# Designing a nanobody against a bacterial nucleotidyl transferase domain

How does a binder grip a surface that mixes greasy side chains, charges and exposed strand backbone? It must cover the nonpolar parts without leaving buried polar groups short of partners. Here a nanobody faces that problem on a bacterial polymerase nucleotidyl transferase domain-containing protein. All structures and binding changes below are computed, not measured.

Target sequence: MQKKLSSSVKIFYPQYSKEEVLEKIREALPQLSENLPLVLVVLFGSYAKGNFTAFSDIDLLVVYEDPIREDAFKIVKKSIRLRGLEPHVYSLSEFKEMENTISKMIENGVIILDKTK

Starting nanobody: EVQLVESGGGVVQPGGSLRLSCAASGFTFDSYAMYWYRQAAGIERELIASILFVGLTGYVDSVKGRFTISRDNSENTMYLQMNSLRAEDTGLYYCAASTIYIALGSSATADYWGQGTLVTVSS

A model of the two together, with the target as the first chain:
């Protein structure tokens, strides 16, 4: 005879909608810009595509003007307070060296900021 | 509001060159990438070239090495330099803008469109 087990099912929902993520990033951009000279900011991955789950990372490309800043990643994490944020942070020179890889990575991403020098 | 106006289309011989222009107005730091699409008779509109404000460009294989996309941000104008034109390049060419970084070959559509400029490549 099969033993019956009682269980509870917990449903885990994403903490943020795509629109909330975009809004929070946009709200953070002015302060981030004061501390890091931003060139390109793109939301990509599952959040940009809309197929995210409760466990998905929030993938964000951040490109800033040269020269390389050792504190750039920390500045981004501190300025954009989103649980699960995964920043991909590059100086403009690093971005240009990895251009082919980055362009594939951000396909169908949402462009939040795109400045020129 | 963003408005896009193409110009520079015309009739050329095979092997010839044309330069298309797309004048944008209402453009802001609303994070728009710019695109060129083309549409041959009886065929769906095809994304052929893309450019970010930062200068990252993309091309479909059929135009790579022959076409060059560029932008003059001070004049709020995007260009498509088309060299070594072939009969199969004949069609309507559209300028487009989007907040999405649209993948080449994607079915995603742009937010704003121009009216199109006709390019005819014939002997």
């Amino acid at each position: 005879m099969q033993k019956k087990l009682s269980s509870s099912v917990k449903i885990f929902y994403p903490q943020y909608s795509k629109e909330e993520v975009l809004e929070k990033i946009r709200e953070a951009l002015p302060q981030l810009s004061e501390n890091l000279p931003l060139v390109l900011v793109v939301l990509f991955g599952s959040y940009a595509k809309g197929n995210f789950t409760a466990f998905s990372d929030i993938d964000l490309l951040v490109v800033y003007e040269d020269p390389i800043r050792e504190d750039a990643f920390k500045i981004v994490k501190k300025s954009i307070r989103l649980r699960g944020l995964e920043p991909h942070v590059y100086s403009l020179s690093e971005f240009k060296e990895m251009e082919n890889t980055i362009s594939k990575m951000i396909e169908n991403g949402v462009i939040i900021l795109d400045k020129t020098k | 509001e963003v408005q896009l106006v193409e110009s520079g289309g015309g009739v050329v011989q095979p092997g010839g060159s044309l330069r298309l222009s797309c004048a944008a107005s209402g453009f802001t730091f609303d994070s728009y990438a710019m695109y060129w699409y083309r549409q041959a008779a009886g065929i769906e509109r095809e994304l052929i070239a893309s450019i970010l404000f930062v200068g990252l460009t993309g091309y479909v294989d059929s135009v790579k090495g022959r076409f060059t996309i560029s932008r003059d941000n001070s004049e709020n104008t995007m260009y498509l330099q088309m060299n070594s034109l072939r009969a199969e390049d004949t069609g309507l060419y559209y300028c487009a803008a989007s907040t999405i970084y649209i993948a080449l070959g994607s079915s995603a559509t742009a937010d704003y469109w121009g009216q199109g400029t006709l390019v005819t490549v014939s002997s």

Numbering runs sequentially along each chain, not by an antibody scheme. The nanobody's three binding loops, CDR1 to CDR3, all reach the target. Each mutant is compared with the parent sequence, the best design so far.

(1) What happens with S to G at position 31 and I to N at position 100? The mutant is expected to be a far weaker binder. In the parent, S31 in CDR1 hydrogen-bonds to the backbone of target I112, and I100 in CDR3 rests against target N108 and V110. The mutant cannot be placed reliably, and neither mutation can be blamed alone.

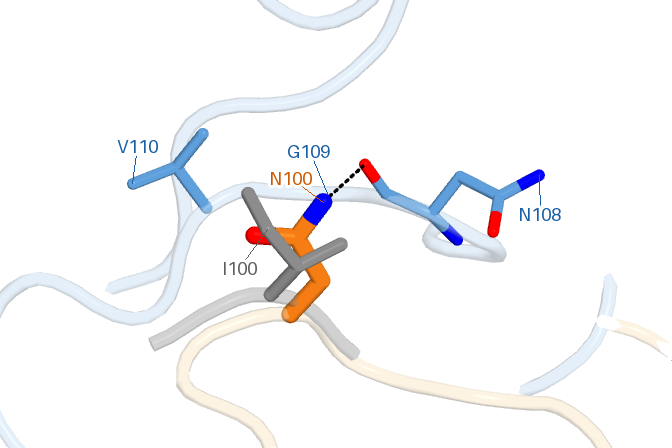
I to N at position 100 near target N108, G109 and V110, with the old side chain gray, the new one orange and target residues blue. These views use one predicted model apiece and draw its polar contacts as dashes; only those that persist from model to model count as bonds in the text.

(2) How about S to D at position 31 with I to P at position 100? This pair comes out far behind in the prediction, with no dependable binding mode. The same contacts are at stake, and proline may distort CDR3 where it pairs with the target's strand.

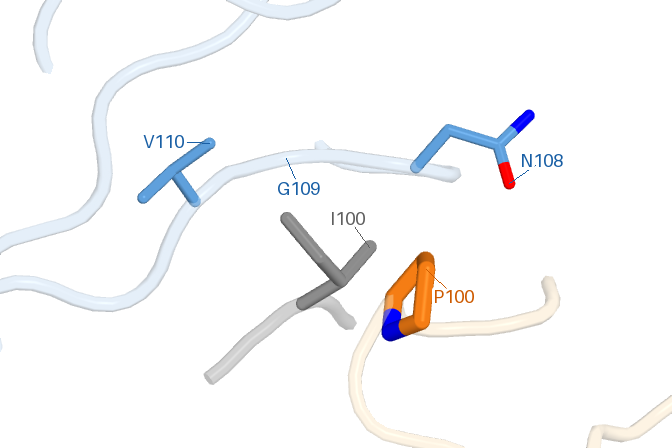
I to P at position 100, beside target N108, G109 and V110.

(3) What follows from L to R at position 52 and Y to V at position 101? They are expected to reduce affinity sharply. L52 in CDR2 originally meets target L40, while Y101 in CDR3 covers target S103, I106, E107 and I111. The new arrangement is uncertain, but adding charge beside a leucine or removing a broad ring could each be costly.

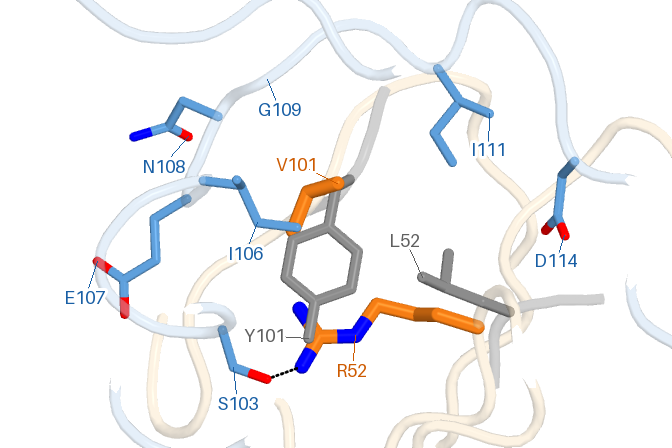
Y to V at position 101 and L to R at position 52, with target residues including I106, I111 and D114.

(4) What do F to L at position 53 and L to V at position 104 do? Together they are expected to enhance affinity, and both enter the parent sequence. In CDR2, L53 keeps the backbone hydrogen bond to target D114 and the packing against target D114 and K115, but loses target T116. Position 104 in CDR3 makes no lasting contact either way, so the contacts leave the gain unexplained.

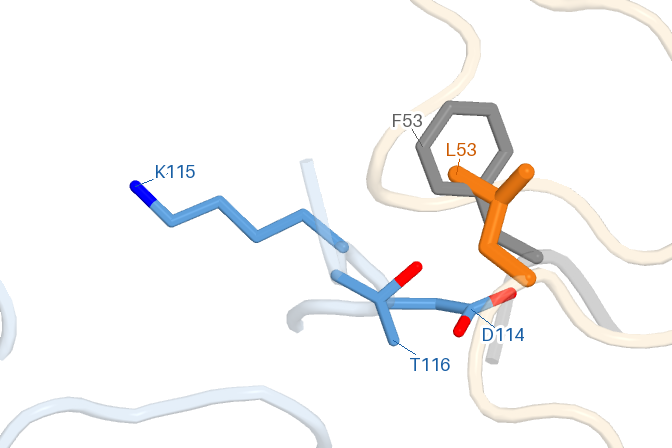
F to L at position 53, beside target D114, K115 and T116.

(5) How does CDR3 take T to V at position 99 and A to H at position 103? The mutant comes out behind in the prediction. Position 99 keeps its backbone bond to target I111, and H103 adds target K104 to alanine's contact with target E107. Binder S106 also gains a hydrogen bond to that glutamate, so extra contacts need not mean a better design.

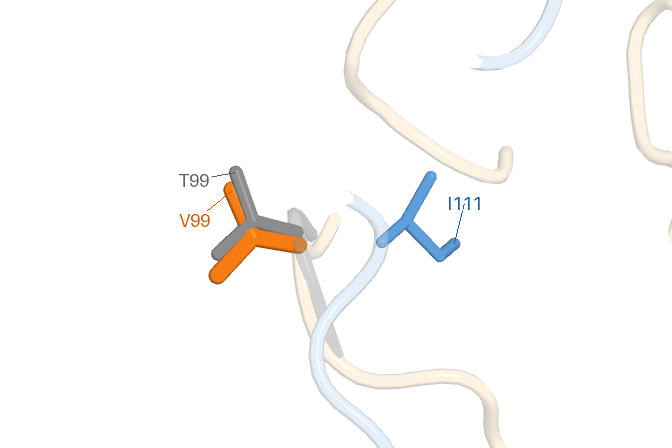
T to V at position 99, beside target I111.

(6) What about I to P at position 100 with Y to K at position 101? A much weaker binder is expected, and its placement is unresolved. The parent's Y101 backbone hydrogen-bonds to the backbone of target N108 and G109. A neighboring proline might strain that pairing, while lysine lacks the ring's flat packing surface.

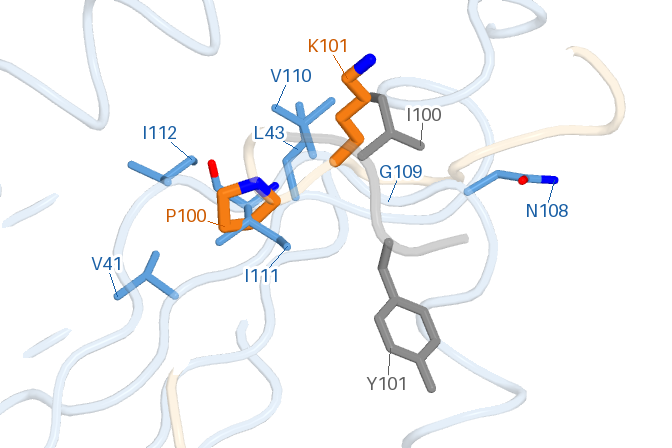
Y to K at position 101 and I to P at position 100, overlaid on the earlier design's pose near target N108 through I112.

(7) Does Y to N at position 32 matter? It is expected to enhance affinity and is carried forward. Y32 in CDR1 has no persistent target contact, and N32 only grazes target D114. So light a touch explains little; the benefit may lie in the loop's shape.

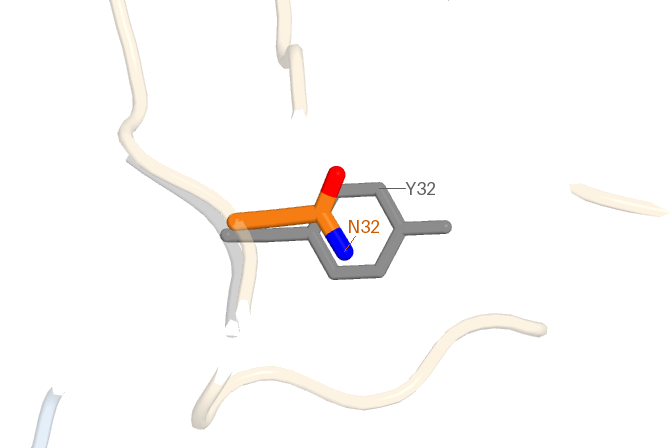
Y to N at position 32, with no target residue close enough to draw.

(8) Where do N to H at position 32 and I to L at position 100 lead? This mutant is expected to be a weaker binder. H32 brushes target D114 as asparagine does, while L100 keeps target V110 but loses target N108. Binder L52 also loses its contact with target D114. Isoleucine's branching may fit better, though the pair does not isolate that effect.

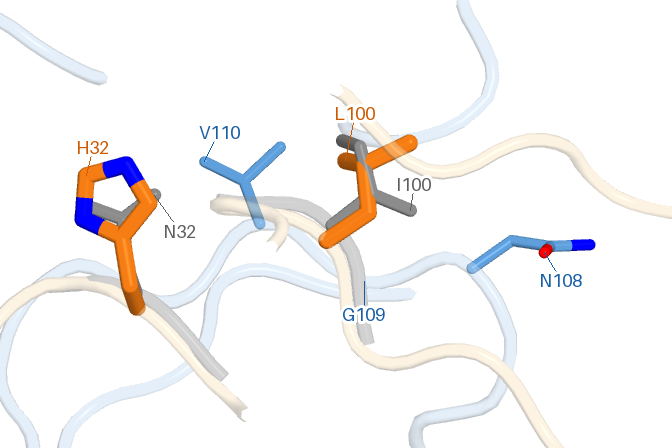
I to L at position 100 and N to H at position 32, with target N108, G109 and V110.

(9) What if L to F at position 53 accompanies Y to P at position 101? Predicted affinity falls steeply, and no trustworthy complex emerges. Phenylalanine is accommodated beside target D114 and K115 in the starting design, so suspicion falls on proline, which lacks both the aromatic ring and a backbone NH for strand pairing.

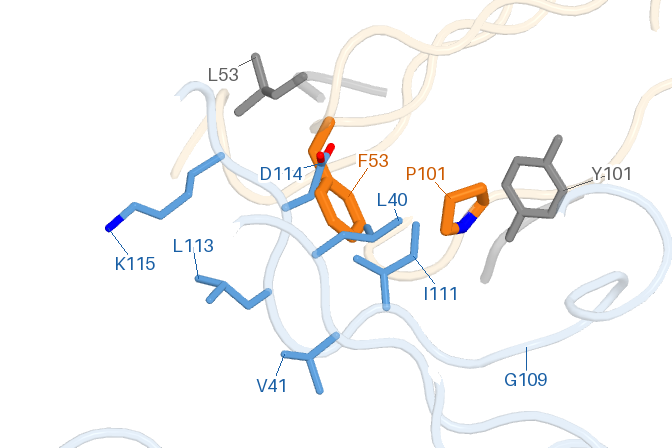
Y to P at position 101 and L to F at position 53, overlaid on the earlier design's pose near target G109, I111, D114 and K115.

(10) How do A to M at position 33 and V to N at position 54 fare? They come out far behind in the prediction, without a reliable placement. A33 in CDR1 only skims target I111, whereas V54 in CDR2 sits against target V39 and F95. Methionine may crowd the interface, or polar asparagine may suit that greasy patch poorly.

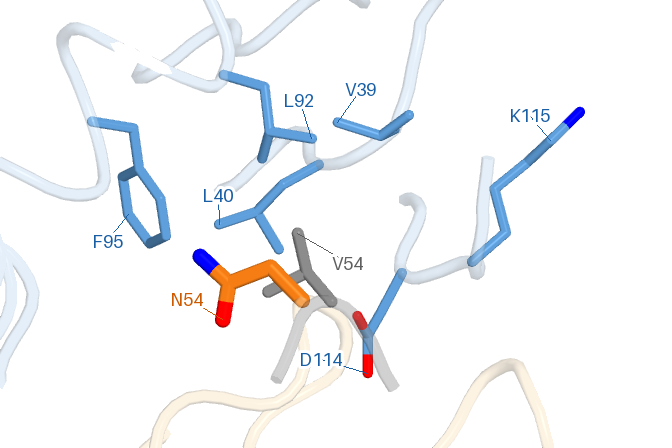
V to N at position 54, overlaid on the earlier design's pose near target V39, L40, L92 and F95.

(11) What does I to Q at position 100 do alone? It is expected to reduce affinity greatly. Glutamine retains the contact with target N108 but loses target V110. Alongside the other mutants at this position, that suggests a preference for isoleucine's shape and nonpolar surface.

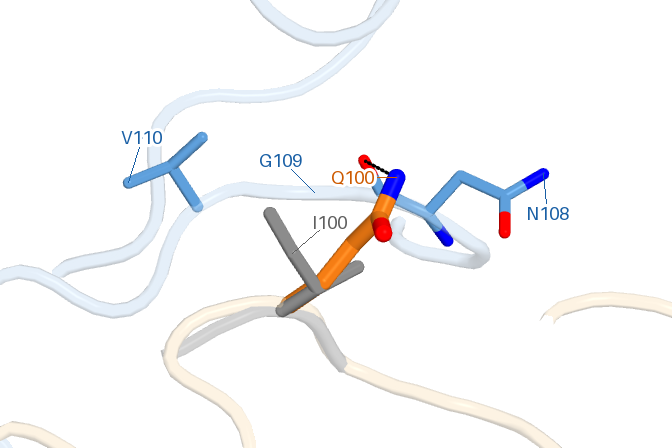
I to Q at position 100, beside target N108, G109 and V110.

(12) And F to T at position 29 with D to N at position 30? This CDR1 mutant is expected to be a stronger binder and becomes the parent sequence. Position 29 gives up a faint contact with target D114. N30 keeps the backbone bond to that aspartate but loses target L113, while binder S31 gains packing against target I112. Removing a negative charge near target D114 may help, but neither mutation is tested alone.

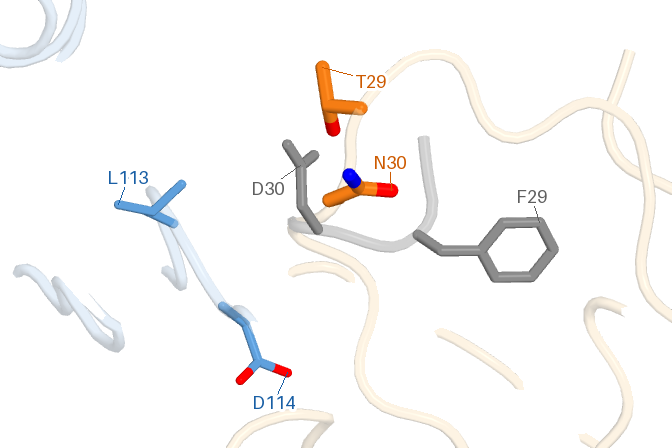
D to N at position 30 and F to T at position 29, with target L113 and D114.

(13) What comes of S to T at position 98 and S to H at position 106? This CDR3 pair lands far behind in the prediction. Position 98 loses its light touch on target I111, while the previously unengaged position 106 now packs against and hydrogen-bonds to target E107. The nanobody shifts, and its S31, V54 and L56 lose target I112, F95 and S103, respectively, which probably outweighs the new bond.

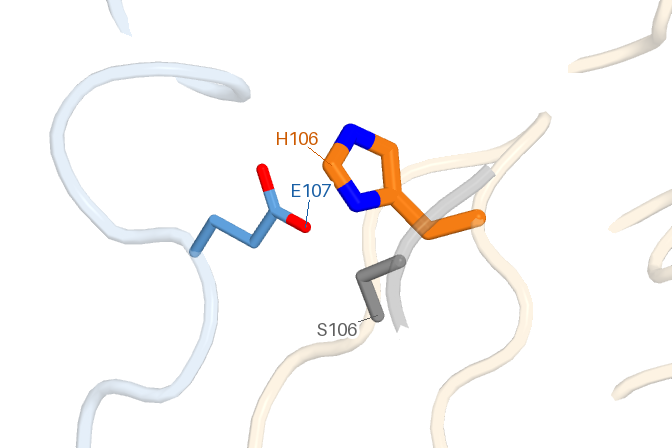
S to H at position 106, beside target E107.

(14) How does L to Y at position 52 play out? The mutant is expected to be a much weaker binder. Tyrosine stays against target D114 but trades target L40 for I111. Binder Y101 gains a hydrogen bond to target S103, yet binder N30 loses its backbone bond, and binder S31 and V54 lose target I112 and F95. The larger ring may pry neighboring contacts apart.

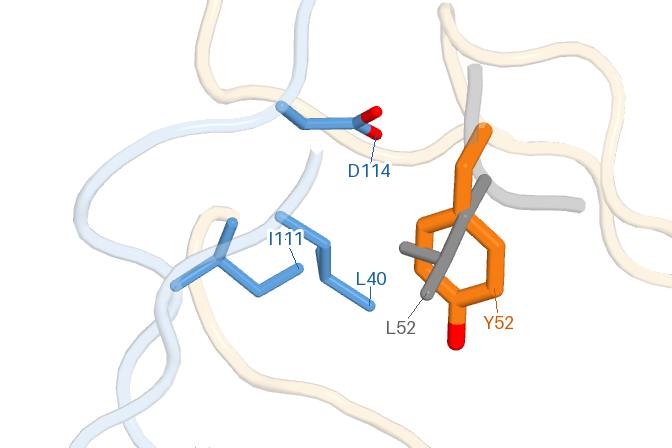
L to Y at position 52, with target L40, I111 and D114.

(15) What about S to I at position 31 with Y to H at position 101? They are expected to reduce affinity substantially, and the bound geometry is uncertain. S31 lies against target I111 and I112, where isoleucine may be too bulky. Histidine, smaller than tyrosine, may cover target I106 and I111 less well.

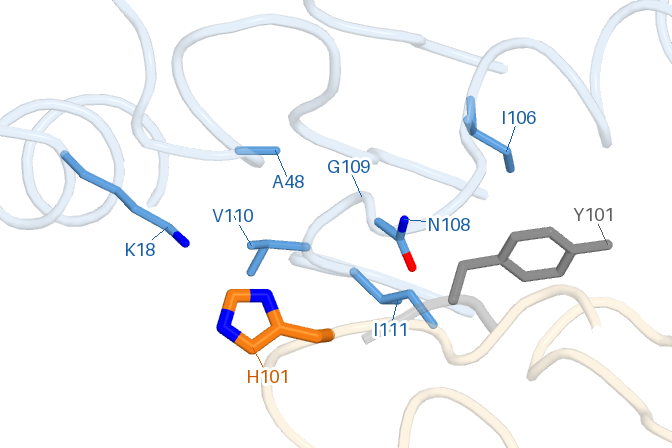
Y to H at position 101, overlaid on the earlier design's pose near target I106, N108, G109 and I111.

(16) What happens with Y to F at position 101 and A to K at position 103? The mutant comes out about level in the prediction, so the parent sequence stays. F101 preserves tyrosine's packing and backbone bonds, suggesting that the hydroxyl is dispensable. K103 keeps target E107 and adds target K104, while binder L56 loses target S103, so opposing effects could also be cancelling.

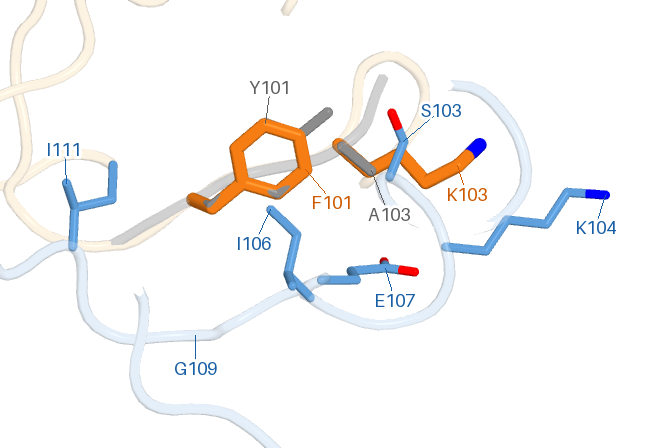
Y to F at position 101 and A to K at position 103, with target residues including K104, I106, E107 and I111.

The best design overall is mutant 12, which is expected to be a far stronger binder than the start. It carries F to T at position 29, D to N at position 30, Y to N at position 32, F to L at position 53 and L to V at position 104.

Final nanobody: EVQLVESGGGVVQPGGSLRLSCAASGFTTNSNAMYWYRQAAGIERELIASILLVGLTGYVDSVKGRFTISRDNSENTMYLQMNSLRAEDTGLYYCAASTIYIAVGSSATADYWGQGTLVTVSS

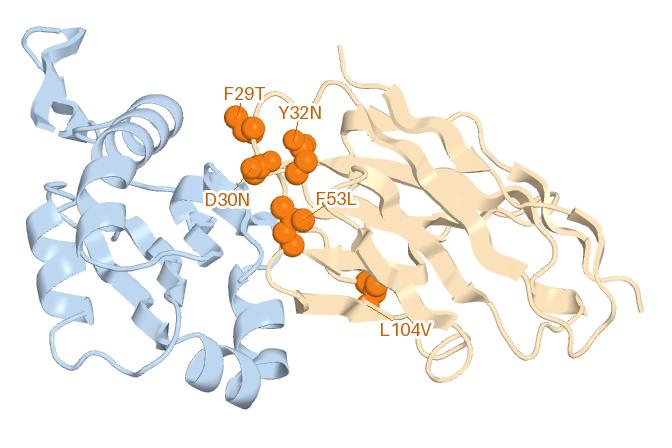
The final complex, with the target pale blue, the binder pale orange and side chains that differ from the start as orange spheres.

What does this target want? The predictions favor backbone hydrogen bonds flanked by well-fitted nonpolar side chains. Binder T99 and Y101 pair with the target's strand at N108, G109 and I111, while the backbones of binder N30, L53 and V54 hold target D114. Around these, the favored design places leucine at 52 against target L40, V54 and L56 against target F95, isoleucine at 100 against target V110, and tyrosine, or probably phenylalanine, at 101 over target I106 and I111. In CDR1 it has compact, neutral polar residues from 29 to 32.

The predictions argue against tyrosine at 52, polar replacements at 100 and, less certainly because those mutations come in pairs, proline at 100 or 101 and asparagine at 54. New contacts with target K104 or E107 bring no predicted gain in these mutants, so preserving the fit of all three loops comes first.